The target is a type II toxin-antitoxin system PemK/MazF family toxin.

Target sequence: MNNKYELGDIVWVKNILNKQSSININHLFVIISNNGEAIPVEYFGFVVSSNLSKSKFNSKFEYNEPLNKSSSNHLIKDSIVKCDVPYNIKSSEINYKIGSVDIEDLLRFLNSYKKFLKSN

Starting nanobody, numbered sequentially along its chain: QVQLQESGGGLVQAGGSLRLSCAASGTISSFAAFGWYRQAPGKQREWVAGILFNVFTDYADFVKGRFTISRDNAKNTVFLQMNSLKPEDTAVYYCNRKIGGGEKGEKPWGKGTQVTVSS

Co-folded model of the target and the binder:
């Protein structure tokens, strides 16, 4: 039985193919879209990484957005969201929700992705 | 790899309309984002329109109100309806799917489809 996750949920995903390294990894993701399905079998999300050396202050990482730890998102470390690294995540790959981002963060991540889509 | 094929270009008088098609060679996720771009001779390729999650559309200012992007998942095709065409719309039009760092693959440009608007 699949759980329903909402937009902005931060989820722990197990055994997903990391397309940059070609190995399966466990990782945090923020849920961005479920295509409006009542009980989605698949989600669209961005990688959440605690590697702050990849902040957007370096132009190489222009689409990385900061996401600082907070009481609502339950992050252990200040993090970044890689808004040009989208994943399709099967609901069966989601282990559990750890917290959520607020609407302002969600819109900021979406806007960064939209800028990426317009780039050459 | 999914390949994209542009079609529907041609010669049209100013004020006329054309409908461009971008057909995919395989099934594309409903989450995929698509863009239309154009390149006139001697100019840089520029973004024209985009569609995300079948619901979020956006347009460059120079085509707003005249062009409409849409997607038909059943036909595996993205469209660009081009109305009130002007001579400055003359260009080769390309469609592309953005592939981020987390998705393995290339962002190859197709041959495009020529749109020529005569005055």
């Amino acid at each position: 039985m699949n759980n329903k996750y909402e937009l902005g949920d931060i989820v722990w995903v197990k055994n997903i193919l990391n397309k940059q390294s070609s190995i399966n990894i466990n990782h945090l993701f923020v849920i961005i879209s479920n295509n409006g399905e009542a009980i989605p079998v698949e989600y669209f999300g961005f990688v959440v990484s605690s590697n702050l050396s990849k902040s957007k202050f370096n132009s190489k990482f222009e689409y990385n957005e900061p996401l600082n730890k907070s009481s609502s998102n339950h992050l252990i470390k200040d993090s970044i969201v890689k808004c040009d690294v989208p994943y399709n995540i099967k609901s069966s790959e989601i282990n559990y929700k750890i917290g959520s981002v607020d609407i302002e963060d969600l819109l900021r991540f979406l806007n960064s992705y939209k800028k990426f889509l317009k780039s050459n | 790899q999914v390949q994209l094929q542009e079609s529907g270009g041609g010669l049209v008088q100013a004020g006329g309309s054309l409908r461009l098609s971008c057909a995919a060679s395989g099934t594309i996720s409903s989450f995929a984002a698509f863009g239309w771009y154009r390149q006139a001779p001697g100019k840089q390729r520029e973004w024209v329109a985009g569609i995300l999650f079948n619901v979020f559309t956006d347009y460059a200012d120079f085509v707003k109100g005249r062009f409409t992007i849409s997607r038909d998942n059943a036909k595996n095709t993205v469209f660009l309806q081009m109305n009130s065409l002007k001579p400055e719309d003359t260009a080769v039009y390309y469609c592309n799917r953005k592939i981020g760092g987390g998705e393995k693959g290339e962002k190859p440009w197709g041959k495009g489809t020529q749109v020529t608007v005569s005055s």

All structures and changes in binding described here are computed predictions, and none has been confirmed by measurement.

Phe31Asp/Phe53Asn replaces two aromatic residues of the binder. Phe31 in CDR1 lies against target Ser33 to Asn35 and Glu42 to Phe44, and Phe53 in CDR2 against target Ile32, Ser33 and Phe44. Does this variant bind better or worse than the starting design?

Prediction: Far better, and it becomes the running best. The pose shifts, and Asp31 forms a salt bridge with target Lys19, hydrogen-bonds to the Asn88 backbone and touches Phe44 and Tyr87. Asn53 hydrogen-bonds to target Ser33 and the Asn34 backbone. These polar pairings probably suit the site better than the rings, though neither mutation can be credited alone.

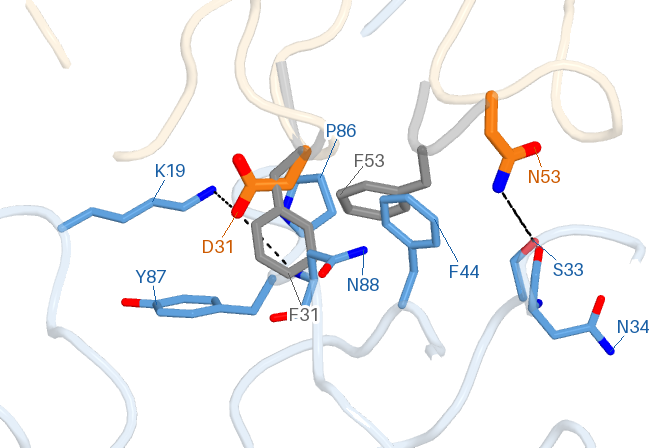
Phe31Asp/Phe53Asn near target Lys19, Ser33, Phe44 and Asn88, with the old binder overlaid on the new pose, old side chains gray, new ones orange and target residues blue. In every panel, a dashed line is a polar contact in that particular model; the description keeps to bonds found in a majority of the models.

Val55Leu lengthens a CDR2 side chain that only grazes target Ser33, Asn34 and Gly36. I need a binder at least as good as the running best. Does this variant clear that bar?

Prediction: Yes, it surpasses it, and Leu55 is carried forward. Leucine makes only light contact with target Asn34, Asn35 and Gly36, so the contacts do not explain the gain.

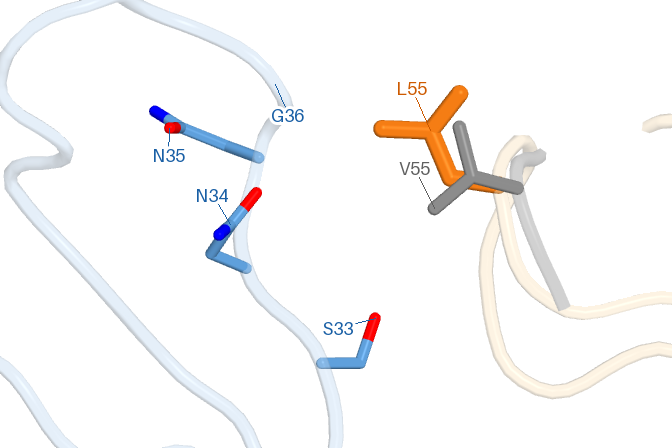
Val55Leu beside target Ser33 to Gly36.

Gly101Glu adds a charge in CDR3, where the glycine backbone hydrogen-bonds to target Gln20 and Asp84. Does it enhance binding?

Prediction: No, binding is about the same, and Gly101 stays. The bond to Asp84 survives while that to Gln20 goes. Binder Glu103 and Lys104 now reach target Lys19, which may offset the loss.

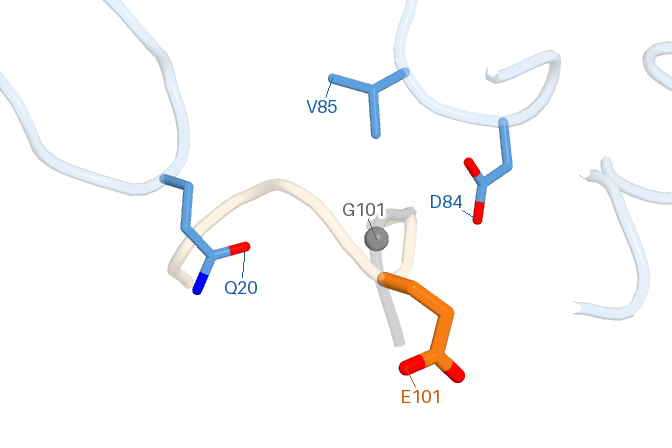
Gly101Glu with target Gln20, Asp84 and Val85.

Asp31Phe/Leu55Gly replaces the aspartate paired with target Lys19 and Asn88, along with the leucine beside target Asn34 to Gly36. Is this variant a poorer binder than the running best?

Prediction: Yes, far poorer, and it is dropped. The binder cannot be placed reliably on the target, so there are no new contacts to read. Phenylalanine cannot form the salt bridge and glycine may loosen CDR2, but their effects cannot be separated.

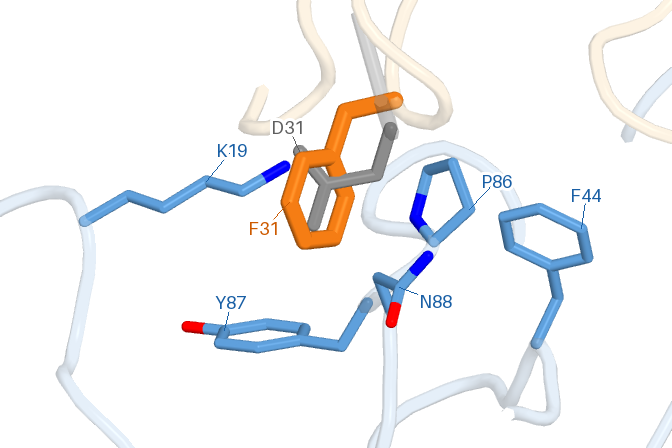
Asp31Phe with target Lys19, Phe44 and Asn88.

Ser30Arg puts a long, positive side chain in CDR1, where serine just brushes target Phe44 and Asn88. I'm deciding whether to order this variant. Does it bind better or worse than the running best?

Prediction: Better; binding improves, and Arg30 joins the running best. It forms a salt bridge with target Glu42 and rests against Asn88. The likely benefit is that arginine reaches a negative charge that serine leaves unused.

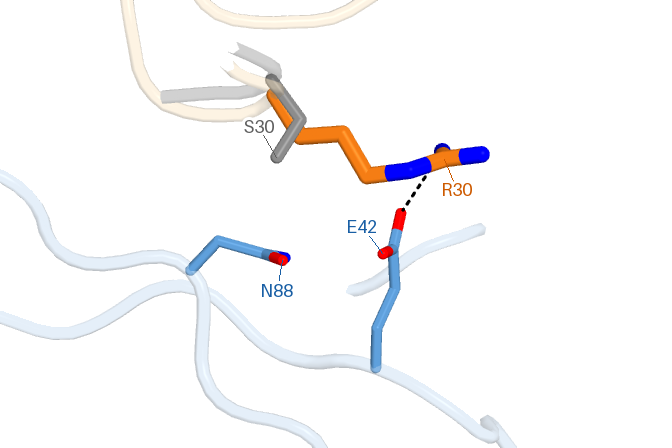
Ser30Arg with target Glu42 and Asn88.

Asp58Val swaps a CDR2 aspartate, salt-bridged to target Lys118, for a hydrophobic residue. Is this variant at least as good as the running best?

Prediction: No, it falls short, and Asp58 stays. Valine touches target Lys114, Leu117 and Lys118, but the salt bridge is gone, and binder Asn53 loses its hydrogen bond to target Ser33. Nonpolar contact seems a poor substitute for a negative charge beside these lysines.

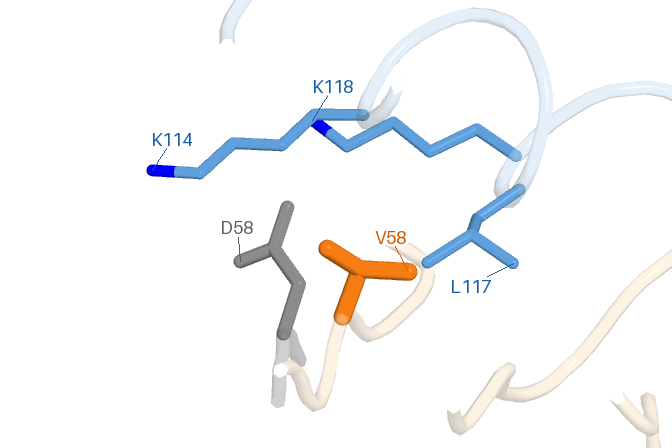
Asp58Val with target Lys114, Leu117 and Lys118.

Glu103Tyr changes a CDR3 residue that has no lasting contact with the target. Does it enhance binding?

Prediction: No, binding is essentially unaltered, and the mutation is not kept. Tyrosine finds no stable partner either, although binder Phe56 gains contact with target Ile32. A ring presumably adds little without a surface to lie against.

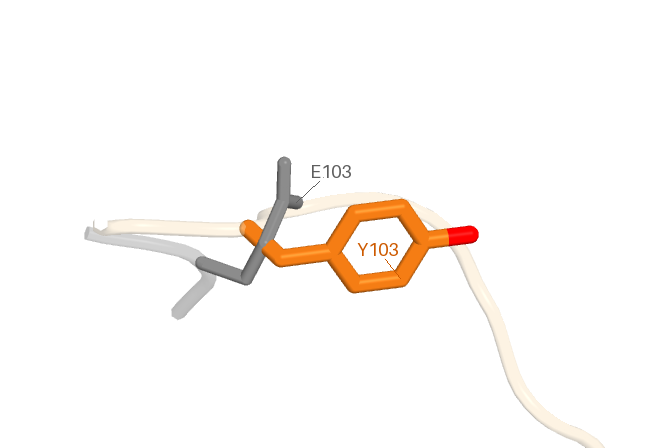
Glu103Tyr, with no target residue close enough to be drawn.

Lys107Pro puts a rigid residue at another CDR3 position that does not consistently touch the target. Is this variant a poorer binder than the running best?

Prediction: No, an equivalent binder, so Lys107 stays. Proline also remains free of the target, and the loop appears to tolerate its restricted backbone without profiting from it.

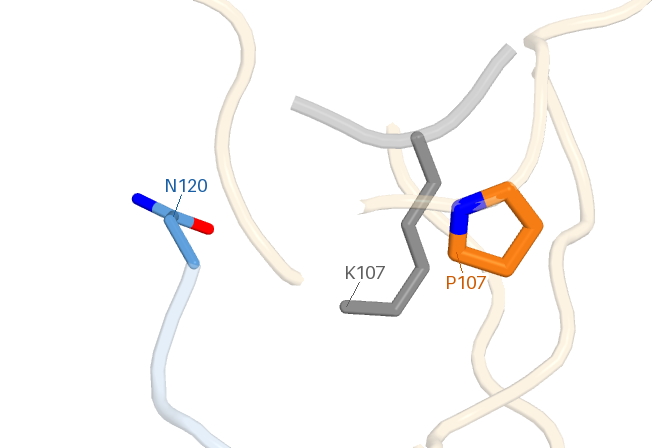
Lys107Pro with target Asn120.

Phe56Tyr adds a hydroxyl to the CDR2 ring that nestles against Leu110, Tyr113 and Lys114 on a target helix. Does this variant bind better or worse than the running best?

Prediction: Far worse; binding drops sharply, and Phe56 stays. Tyrosine hydrogen-bonds to the backbone of target Leu110 and contacts Leu110, Tyr113 and Leu117. A hydroxyl must shed water to enter a largely hydrophobic site, and the new bond may not repay that cost.

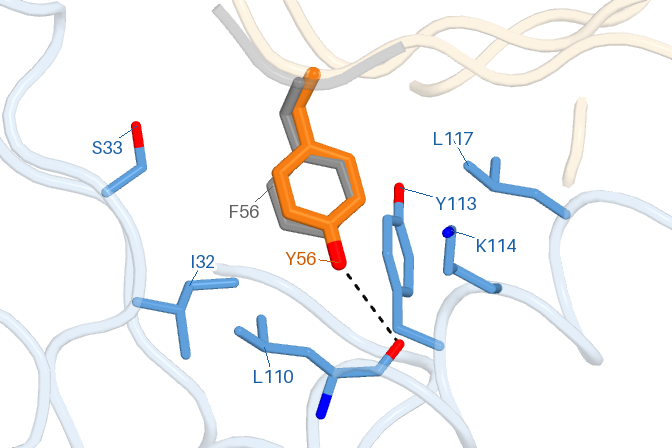
Phe56Tyr with target Leu110, Tyr113, Lys114 and Leu117.

Gly100Gln adds a side chain where CDR3 skims target Asp84, Val85 and Phe116. Does this variant clear the bar set by the running best?

Prediction: No, it falls short and is set aside. Glutamine lies against target Pro86, but binder Gly101 loses its bond to target Gln20 and bonds differently to Asp84, while binder Asp31 loses contact with target Phe44. Glycine's small size or flexibility probably helps the loop settle.

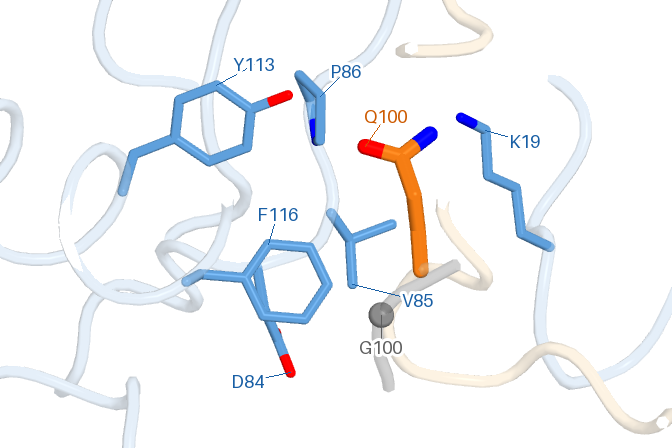
Gly100Gln with target Asp84, Val85, Pro86 and Phe116.

Ala33Pro alters a small CDR1 residue in slight contact with target Tyr113 and Leu117. Does it enhance binding?

Prediction: No, it greatly reduces binding, and Ala33 stays. Proline meets target Pro86, and the salt bridge from binder Asp58 to target Lys118 disappears. Proline restricts the backbone and lacks an amide hydrogen, so it may distort the end of CDR1 and change how the binder sits.

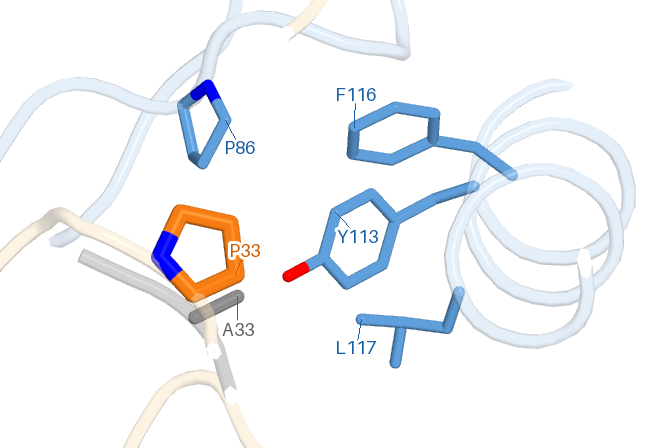
Ala33Pro with target Pro86, Tyr113 and Leu117.

Asp31Tyr replaces the binder residue that pairs with target Lys19, hydrogen-bonds to the Asn88 backbone and touches Phe44 and Tyr87. Is this variant a poorer binder than the running best?

Prediction: Yes, a much poorer binder, and Asp31 stays. Tyrosine still contacts target Lys19, Tyr87 and Asn88 and finds a hydrogen bond to the Leu17 backbone, but both original polar links are lost. This single mutation suggests that the site favors a compact negative group over added bulk.

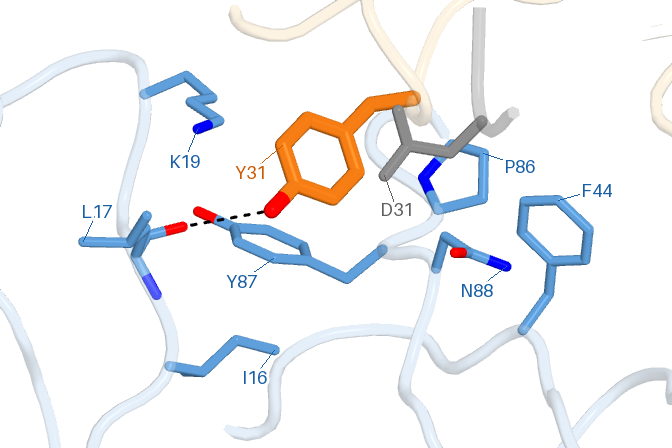
Asp31Tyr with target Leu17, Lys19, Tyr87 and Asn88.

Leu55Phe enlarges the CDR2 residue that lightly touches target Asn34 to Gly36. If I order this variant, should I expect better or worse binding than the running best?

Prediction: Neither, it's about the same, and Leu55 stays. The ring lies against target Asn35 and Gly36, and binder Phe56 picks up target Ile32. There seems to be room for a larger hydrophobic group, with no clear reward for filling it.

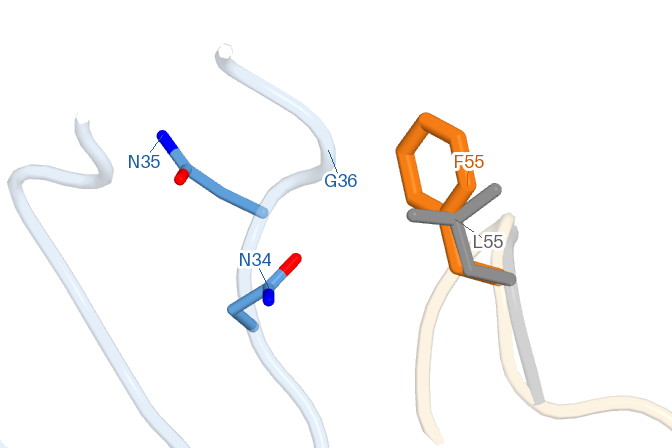
Leu55Phe beside target Asn34, Asn35 and Gly36.

Leu55Asp/Glu106Tyr puts a charge in place of that same leucine beside target Asn34 to Gly36, and changes a CDR3 glutamate with no regular target partner. Is this variant at least as good as the running best?

Prediction: No, it falls far short, and neither mutation is kept. Asp55 touches target Asn35, to which binder Asn53 gains a hydrogen bond, while Tyr106 remains unengaged. These contacts do not account for the drop. A charge at position 55 may be costly, but either mutation could contribute.

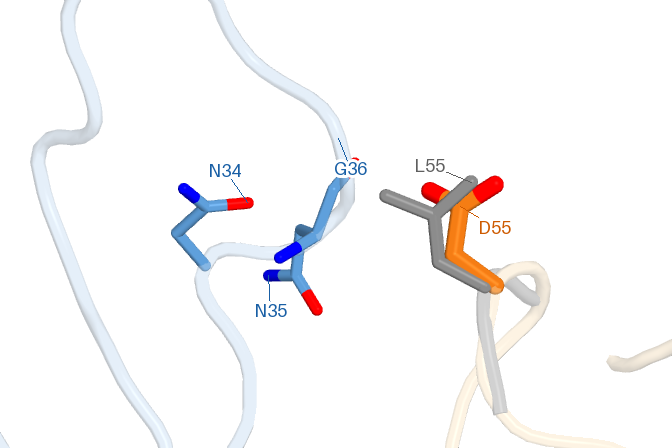
Leu55Asp beside target Asn34, Asn35 and Gly36.

Asp58Val/Glu106Tyr replaces the binder's partner for target Lys118 together with the free CDR3 glutamate. Does the combination enhance binding?

Prediction: No, it strongly reduces binding and is discarded. As with Asp58Val alone, valine contacts target Lys114, Leu117 and Lys118, while the salt bridge and the bond from binder Asn53 to target Ser33 are lost. The larger drop hints at an added cost from Tyr106, although it has no persistent contact to explain one.

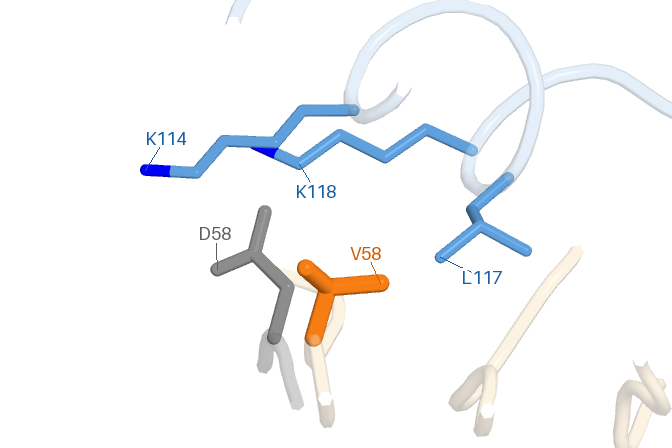
Asp58Val in the double variant, with target Lys114, Leu117 and Lys118.

Glu106Tyr/Lys107Pro changes neighboring CDR3 residues, neither of which holds on to the target. Is this variant a poorer binder than the running best?

Prediction: No, an equivalent binder, and the running best is unchanged. Here Tyr106 hydrogen-bonds to the backbone of target Ser119 and touches Asn120, while binder Lys98 loses its bond to the backbone of target Phe116. Gain and loss may cancel, and the effect of Tyr106 seems to depend on the accompanying mutation.

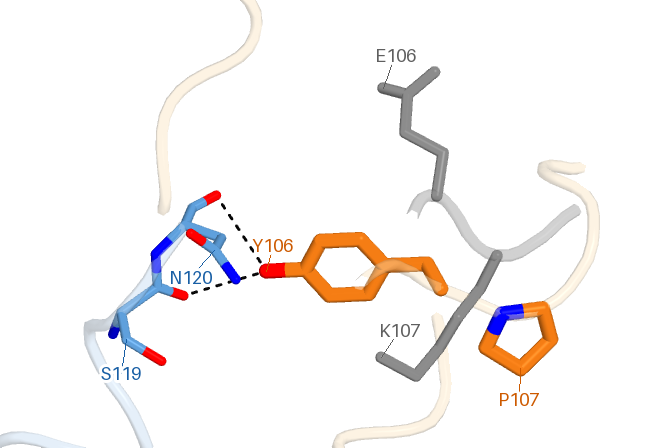
Glu106Tyr/Lys107Pro near target Ser119 and Asn120, with the old binder overlaid on the new pose.

Arg30Ser/Asp31Tyr replaces the CDR1 residues that form salt bridges with target Glu42 and Lys19, respectively. Does this variant bind better or worse than the running best?

Prediction: Worse; binding drops, and both charged residues stay. Ser30 and Tyr31 only graze the target around Phe44 and Asn88, and binder Gly101 loses its bond to target Gln20. The missing salt bridges are a plausible cause, though the contacts do not explain why the drop is smaller than with Asp31Tyr alone.

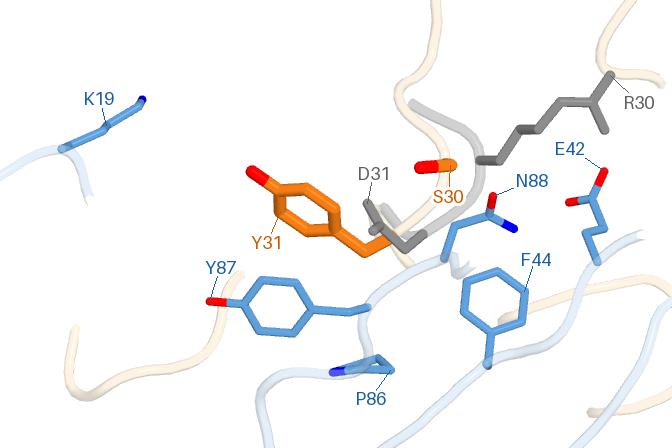
Arg30Ser/Asp31Tyr with target Lys19, Glu42, Phe44 and Asn88.

Leu55Ile moves the branch point of the side chain that brushes target Asn34 to Gly36. I need a binder at least as good as the running best. Does this variant clear that bar?

Prediction: No, it falls far short, and Leu55 stays. Isoleucine contacts target Phe44, and binder Asn53 loses its hydrogen bond to target Ser33. Branching next to the backbone may be awkward in this loop, which would fit valine and isoleucine both faring worse than leucine while phenylalanine matches it.

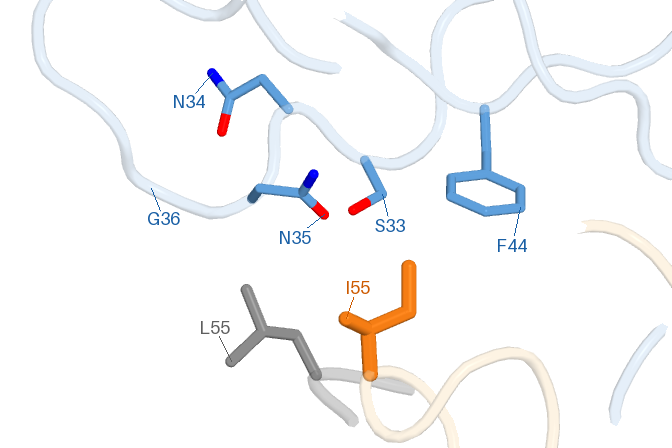
Leu55Ile with target Ser33 to Gly36 and Phe44.

The best design overall carries Ser30Arg/Phe31Asp/Phe53Asn/Val55Leu. It is predicted to bind far better than the starting nanobody, and its interface is modelled with confidence.

Final sequence: QVQLQESGGGLVQAGGSLRLSCAASGTISRDAAFGWYRQAPGKQREWVAGILNNLFTDYADFVKGRFTISRDNAKNTVFLQMNSLKPEDTAVYYCNRKIGGGEKGEKPWGKGTQVTVSS

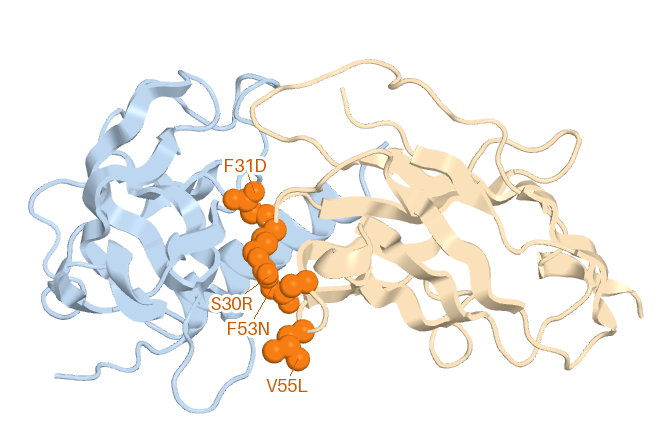
The final complex, with the target pale blue, the binder pale orange and side chains that differ from the start as orange spheres.

The predictions favor a binder that answers this target's charges: Arg30 for target Glu42, Asp31 for target Lys19 and the Asn88 backbone, and Asp58 for target Lys118. A small polar residue appears to suit position 53, where asparagine hydrogen-bonds to target Ser33, although that mutation is never tested alone.

They also favor hydrophobic residues in CDR2, with Phe56 against target Leu110, Tyr113 and Lys114, and leucine or phenylalanine at position 55. Binder Trp47 and Lys98 contact the target around Leu117, and binder Leu52 touches target Phe44, Pro86 and Tyr113, but no variant probes them. In CDR3, glycine is preferred to glutamine at position 100, while positions 101, 103 and 107 tolerate the mutations tried without gain.

The changes to avoid, by these predictions, are trading salt bridges for nonpolar contact, adding a hydroxyl at position 56, placing proline at 33, and putting a side chain branched next to the backbone, or possibly a charge, at 55.